The target was a RidA family protein from Paracoccaceae, or possibly a single domain of it, and the binder was a nanobody (VHH).

Target sequence: MKDRIFSGSPAEDFAGFAKAVIDGPVIHVSGSLGPDADGTFPDSVEAQLENALASVSGALEQAGASLADVKTVRVYITEAGFAKGVAQVLKTHFDAVRPTNTLLVCQLPAPGAKVEIEVSASRR

Starting nanobody: EVQLVESGGGLVQPGGSLRLSCAASGFSGGALIMSWVRQAPGKGLEWIGKIYFTGSADYNPSLKSLVTISRDNSKNTLYLQMNSLRAEDTATYYCARDQFFNFYYSGVSLAALDYWGQGTTVTVSS

Predicted starting complex, target first:
């Protein structure tokens, strides 16, 4: 019945959003930060992005998809100097998939967050 | 079917070395972040470390000098190299997928481990 996937984050209830929305073949995944399981952020932007991608992958898995189905990627980093490390992580995950990509430098809403990633995917 | 299969355990003398393997298969999202965990007889679970898809690893500080975690993504295989083994390293060693999805948790690193292997036993004895 529900085409909404929730991570259980208090923010989903507080701000009225889902982790992912299934819209026919299209899956929209909310922007994801990369804390460790204890809620703290690892120091490296690369580790944060790996955590965020694992979170995205988990949401896609519940929607019957995977990172291989990703079509669009938007990445938000807090410092321009993080761009090279982010690009290396994205290449490792997406080199065979080749989604679209937008990379922006901006502030993020959580202390210690260095990167956020937003994706959409499509299944047949 | 999701499977994690550890291998490489056995009897080893003190001061010896051993390399454990974990073969992963059946994950639709892949095995992006993986951990090693051990349990000595009669003791609780002890997290050893995790490895990211890129090959970077984070370790339990108390074990960092004793172990090295690596992976081969072309084989979906995770490794644990252990050196200078002591009797206290006798344990069952597990690999697990480290994929945090639920926001609520107990605040321990093990809360993110959603699939576990059956374990491989290492005995360090003269």
């Amino acid at each position: 019945m529900k085409d909404r996937i929730f991570s259980g984050s208090p923010a989903e209830d507080f701000a009225g959003f889902a982790k992912a929305v299934i819209d026919g073949p299209v899956i929209h995944v909310s922007g994801s930060l990369g804390p460790d399981a204890d809620g703290t952020f690892p120091d490296s932007v690369e580790a944060q992005l790996e955590n965020a991608l694992a979170s995205v992958s988990g949401a896609l898995e519940q929607a019957g998809a995977s990172l291989a189905d990703v079509k669009t990627v938007r990445v938000y980093i807090t410092e321009a100097g993080f761009a090279k490390g982010v690009a290396q992580v994205l290449k490792t995950h997406f080199d065979a998939v080749r989604p679209t990509n937008t990379l922006l430098v901006c502030q993020l809403p959580a202390p210690g967050a260095k990167v956020e990633i937003e994706v959409s995917a499509s299944r047949r | 079917e999701v499977q994690l299969v550890e291998s490489g355990g056995g009897l080893v003398q003190p001061g010896g070395s051993l390399r454990l393997s974990c073969a992963a298969s059946g994950f639709s999202g892949g095995a992006l972040i993986m951990s090693w965990v051990r349990q000595a007889p009669g003791k609780g679970l002890e997290w050893i470390g995790k490895i990211y898809f890129t090959g970077s690893a984070d370790y339990n500080p108390s074990l960092k000098s004793l172990v090295t975690i690596s992976r081969d993504n072309s084989k979906n295989t995770l490794y644990l190299q252990m050196n200078s083994l002591r009797a206290e390293d006798t344990a069952t060693y597990y690999c697990a997928r480290d994929q945090f999805f639920n926001f609520y948790y107990s605040g321990v690193s093990l809360a993110a481990l959603d699939y576990w292997g059956q374990g491989t036993t290492v005995t360090v004895s003269s």

The site centered on a target helix bearing A47, E50, N51, A54, S57, G58 and E61. A second helix contributed V89, T92 and H93, and the flanking loops included S7 to P10 and the acidic stretch D36 to G39. Numbering is sequential along each chain and follows no antibody scheme.

In the starting complex, the nanobody's CDR1 and CDR2 lay mainly against the helices, while CDR3 reached both of these loops and the far end of the central helix. Each variant was built from and compared with the best design so far, called the incumbent. All structures and binding effects described here were predicted by computation, and none was measured.

The first variant carried S109R in CDR3, and its predicted affinity improved greatly. The serine had only grazed target A37. The longer arginine lay against target D36 and formed salt bridges with both D36 and D38, while binder K50 gained a hydrogen bond to target N51. A positive group able to reach neighboring carboxylates was the likely source of the gain. This variant became the incumbent.

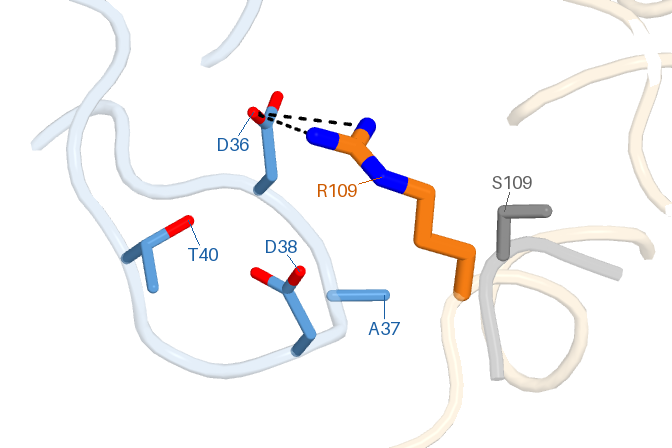
S109R is shown with the old side chain in gray, the new one in orange, and target D36, A37, D38 and T40 in blue. Dashes in these pictures mark polar contacts in a single prediction; the text counts only contacts that most of the models share.

With F53L in CDR2, the binder was predicted to outperform the incumbent. Both residues rested against target T92 and H93 and hydrogen-bonded to target E50 through the backbone, so the contacts did not explain the difference. The smaller, branched leucine may simply have fitted the helix surface more comfortably than a flat ring. The mutation was carried forward.

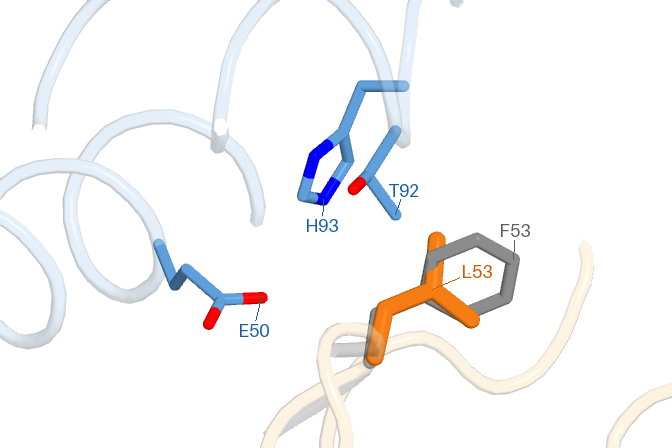
F53L is shown beside target E50, T92 and H93.

Set against the incumbent, L53N came out far worse in predicted binding. Asparagine stayed in contact with target H93 but lost target T92 and the backbone hydrogen bond to target E50. The adjacent binder residue, T54, also lost its hydrogen bonds and packing with E50. Asparagine is close to leucine in size but polar, which suggested that a nonpolar side chain here helped seat this part of CDR2. L53 was retained.

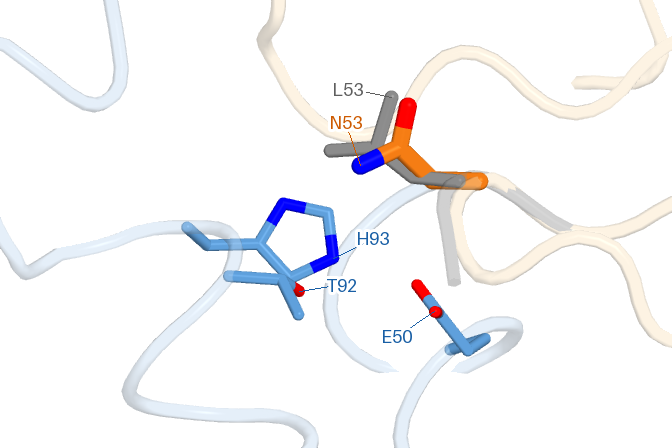
L53N appears with target E50, T92 and H93.

K50R, also in CDR2, was expected to leave the nanobody binding much less tightly. Arginine preserved the salt bridge to target D36 but not lysine's hydrogen bond to target N51. Contacts in CDR3 shifted too: binder F100 now met N51, while binder F103 lost its backbone hydrogen bond to target S7. Positive charge alone was evidently insufficient, perhaps because the broad guanidinium group could not sit where lysine's compact amine had. Lysine stayed.

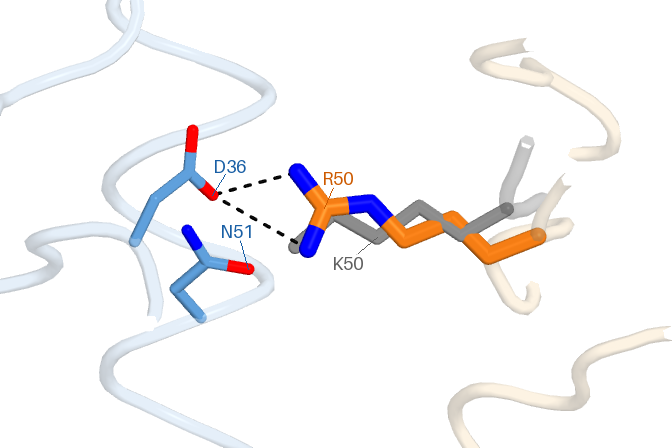
K50R is drawn with target D36 and N51.

For A112K in CDR3, predicted affinity was severely compromised. Lysine pressed against target A37, which alanine had only brushed, but binder F100 lost its own contact with A37, and binder Q99 and F103 lost packing against target A54 and S7, respectively. Some new contacts formed elsewhere. The lysine found no salt bridge despite the nearby aspartates, and its bulk may have disturbed the arrangement of CDR3. The mutation was dropped.

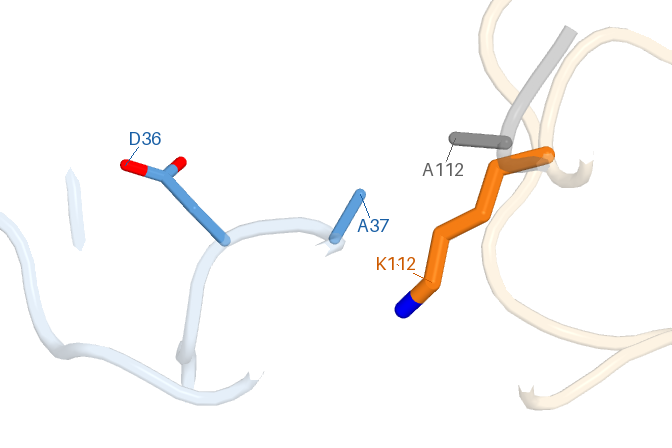
A112K is shown near target D36 and A37.

Assessed next, the reversion R109S underperformed the incumbent by a wide computed margin. The salt bridges to target D36 and D38 disappeared, leaving only a faint contact with target A37. Among other shifts, binder T54 lost its backbone hydrogen bond to target E50. The result mirrored the first variant and indicated that arginine still mattered with L53 present, so R109 was kept.

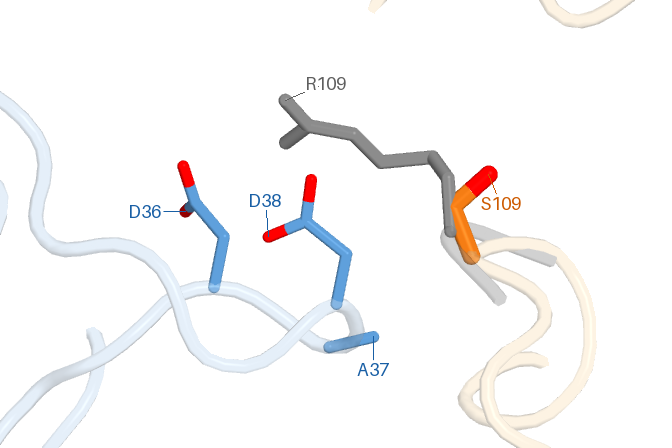
R109S appears beside target D36, A37 and D38.

Relative to the incumbent, Y52N in CDR2 was predicted to be far worse. Tyrosine had lain against target A47 and E50 on the central helix. The variant could not be placed reliably on the target, so its contacts were unknown. Losing the broad ring surface was a plausible cause, but that inference rested on the old contacts alone. Y52 remained.

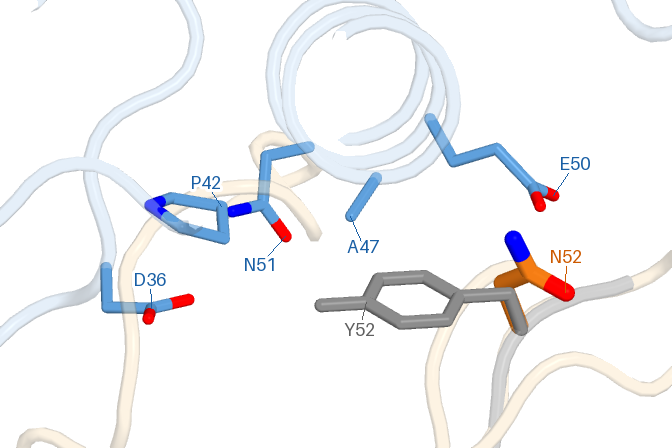
Y52N is shown with the variant laid onto the earlier design's pose, among target D36, P42, A47, E50 and N51.

R109G probably left the nanobody binding far less tightly, according to the prediction. Here too the modelled complex was too uncertain to interpret. Glycine has no side chain with which to replace arginine's salt bridges to target D36 and D38, and it may also have made CDR3 more flexible. The incumbent stood.

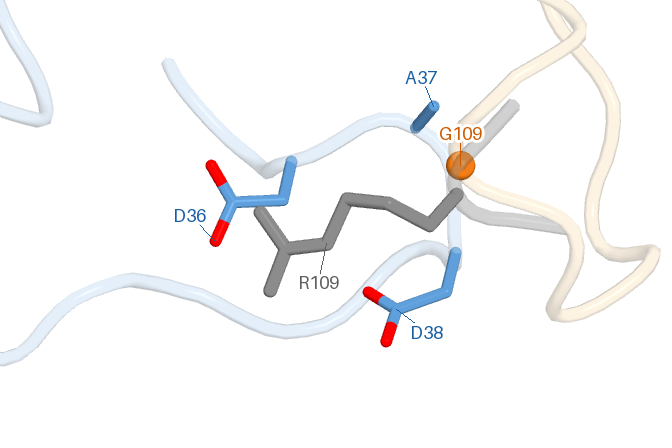
R109G is drawn with target D36, A37 and D38.

Computed affinity for T54E in CDR2 was sharply reduced. Threonine had hydrogen-bonded to target E50 through both its backbone and its side chain, while nestling among target E50, V89 and T92. Glutamate gave up these contacts and put a negative charge close to that of E50, and binder L53 lost its backbone bond to the same residue. Charge repulsion and the loss of a small hydrogen-bond donor probably acted together. T54 was kept.

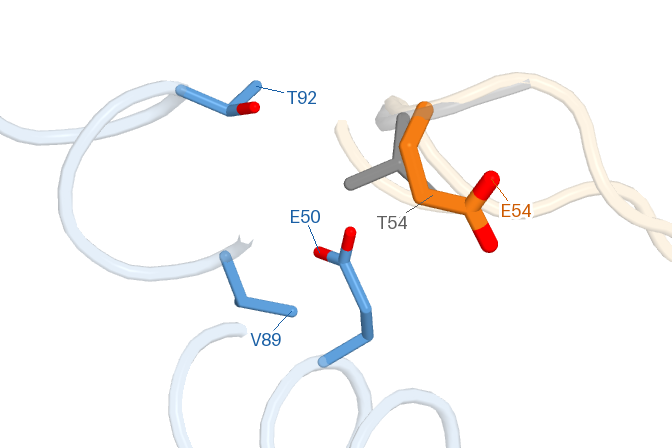
T54E is shown among target E50, V89 and T92.

The variant carrying G107S in CDR3 was predicted to underperform the incumbent. Glycine had formed a backbone-to-backbone hydrogen bond with target A37, whereas serine made only marginal contact there. Binder F103 gained a contact with target P10, which did not compensate. Glycine permits close approaches and backbone angles that other residues disfavor, and the bond may have depended on that freedom. The mutation was not retained.

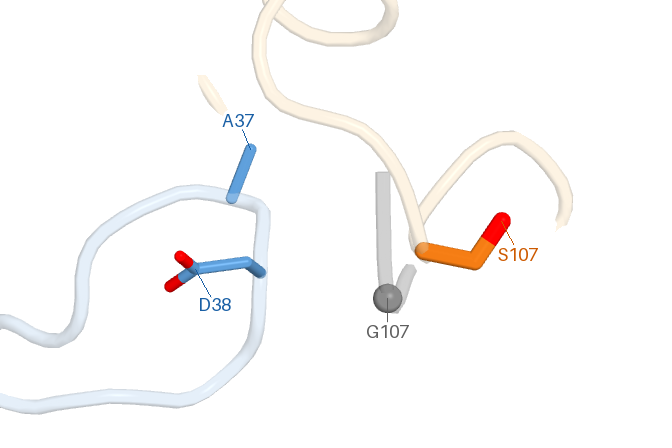
G107S appears next to target A37 and D38.

Compared with the incumbent, R109I gave far worse predicted binding. Isoleucine merely skimmed target A37 and D38 and could form no salt bridge. Elsewhere, binder D114 came close to the like-charged target E61. Since serine, glycine and now a sizable hydrophobic residue had all fallen well short, arginine's advantage most likely lay in its combination of charge and reach. R109 again stayed.

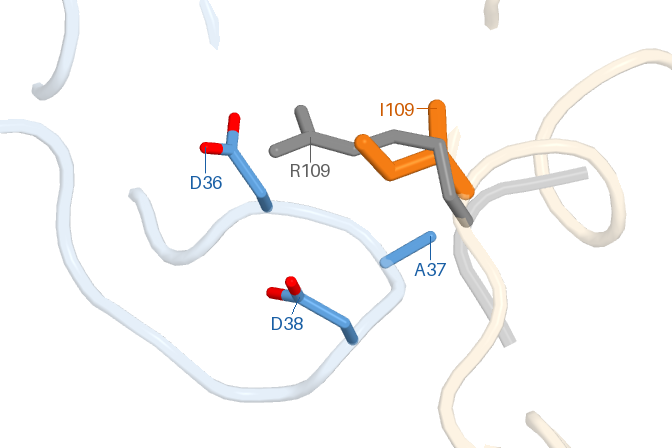
R109I is shown with target D36, A37 and D38.

S28L in CDR1 was expected to leave the nanobody binding more tightly. Serine had scarcely reached target E61, but leucine lay across E61 and the following target loop residues G64 and A65. The backbone of the neighboring binder G29 also gained hydrogen bonds to target S57 and E61. The larger nonpolar side chain appeared to cover the end of the helix and settle CDR1 against it. This variant became the incumbent.

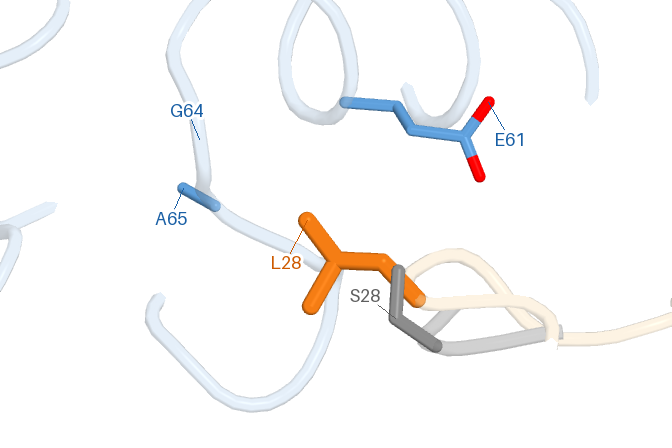
S28L is drawn beside target E61, G64 and A65.

Predicted affinity for F103W in CDR3 was essentially unaltered. Tryptophan kept the backbone hydrogen bond to target S7 and the contacts with target G8 and S9. It added packing against S7, while binder R109 lost some against target D36. Either aromatic ring seemed able to lie along this loop of small residues, with no net benefit from the larger one. The incumbent kept F103.

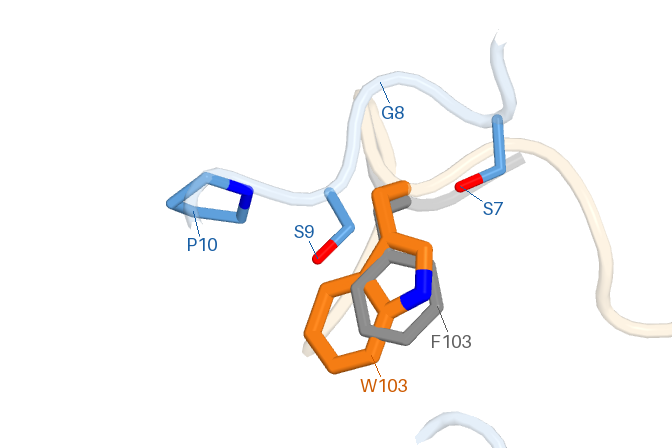
F103W is shown along target S7, G8, S9 and P10.

On assessment, V108S in CDR3 outperformed the incumbent in predicted binding. Valine and serine both made only glancing contact with target A37 and D38, so the interface offered no clear explanation. A small polar residue may have suited a largely unburied position, or eased the conformation of the loop between binder G107 and R109. The mutation was carried forward.

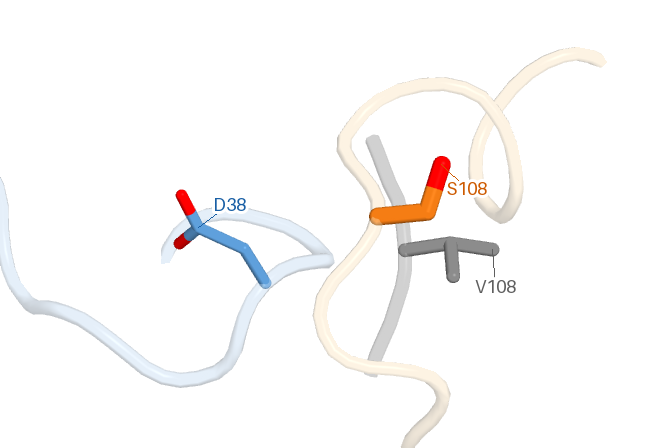
V108S appears near target D38.

Against this incumbent, G29R in CDR1 came out worse in the prediction. Glycine's backbone hydrogen bonds to target S57 and E61 were lost, and arginine instead leaned on target A68. Binder L28 also came away from target G64 and A65. Accommodating a long side chain probably pulled this segment out of its close fit with the helix. G29 was retained.

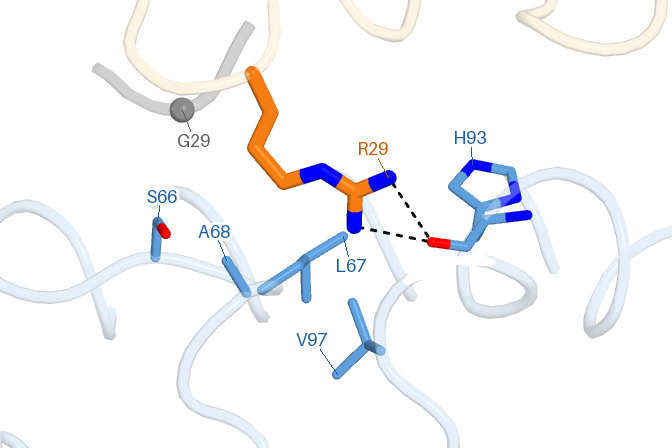
G29R is shown with the old binder laid onto the new pose, alongside target S66, L67, A68, H93 and V97.

Y52H in CDR2 was predicted to leave the nanobody binding less tightly. Histidine preserved the contacts with target A47 and E50 and even added a hydrogen bond to target N51, but binder T54 lost contact with target V89. The smaller, more polar ring may have covered the helix less well, and a new hydrogen bond need not repay the cost of removing water from its partners. Tyrosine stayed.

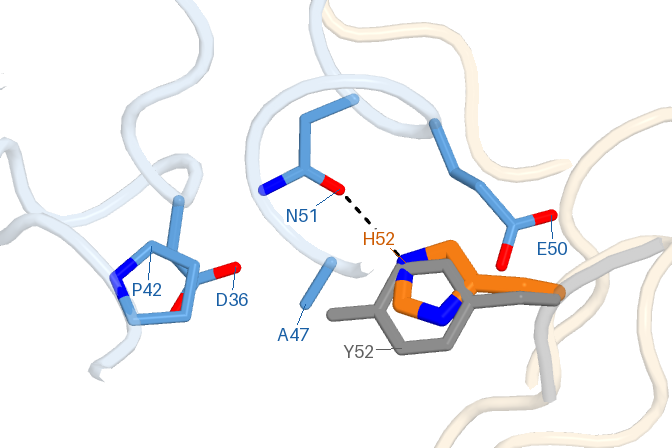
Y52H is drawn among target D36, P42, A47, E50 and N51.

For Q99F in CDR3, computed affinity was compromised. Glutamine had lain against both target A54 and G58, a helical turn apart, whereas phenylalanine met only G58. A slender, flexible side chain apparently followed this surface better than a rigid ring, despite the ring's greater hydrophobicity. The mutation was set aside.

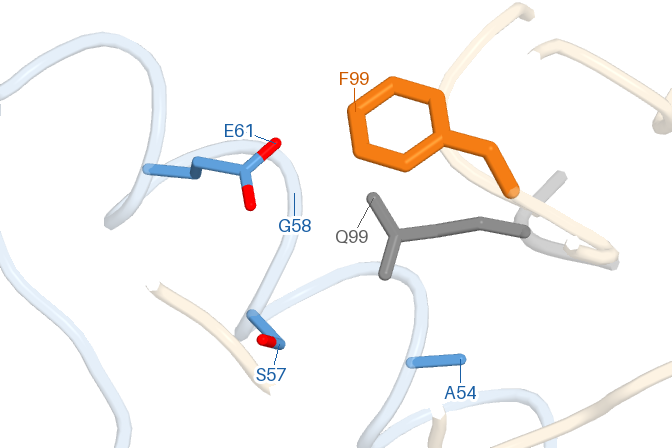
Q99F is shown beside target A54, S57, G58 and E61.

The best design overall was therefore S28L/F53L/V108S/S109R. It was predicted to bind far better than the starting nanobody, and its interface was modelled with confidence.

Final nanobody: EVQLVESGGGLVQPGGSLRLSCAASGFLGGALIMSWVRQAPGKGLEWIGKIYLTGSADYNPSLKSLVTISRDNSKNTLYLQMNSLRAEDTATYYCARDQFFNFYYSGSRLAALDYWGQGTTVTVSS

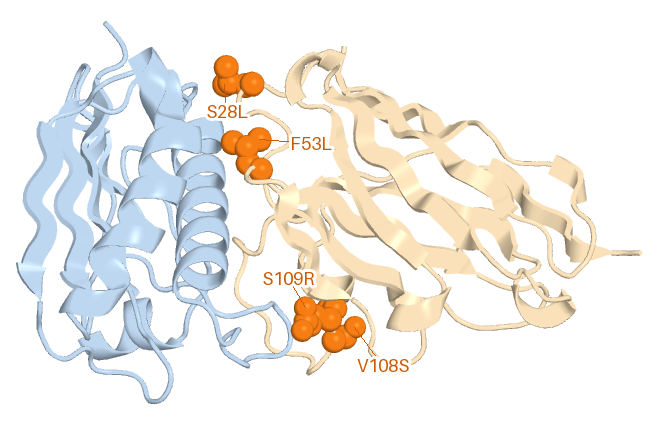
The whole final complex is shown with the target in pale blue, the binder in pale orange, and the side chains at the S28L/F53L/V108S/S109R positions as orange spheres.

Taken together, the predictions favored a binder that met the target's acidic loop with precisely placed positive charges: arginine at binder position 109 for target D36 and D38, and lysine at 50 for target D36 and N51. Along the helices, they favored a CDR2 with tyrosine at 52, a compact nonpolar leucine at 53 and a hydrogen-bonding threonine at 54, all gathered around target E50. Farther along the central helix, the preferred binder residues were a flexible glutamine at 99, leucine at 28 to cover the helix end, and glycine at 29 to let the backbone approach. In the rest of CDR3, position 103 accepted phenylalanine or tryptophan, glycine was preferred to serine at 107, and serine to valine at 108. The salt bridge from binder R97 to target E61 and the packing of binder L32, I33, F100, F101 and Y105 completed the interface, although no variant tested them.

The predictions disfavored a negative charge at binder position 54, uncharged replacements at 109, smaller polar residues at 52 or an amide at 53, and added bulk at 29, 99 or 107. Nor did they reward positive charge indiscriminately, since lysine at 112 and arginine at 29 or 50 all lowered expected affinity. Charge appeared to help where it reached an acidic partner and left the surrounding hydrogen bonds and packing intact.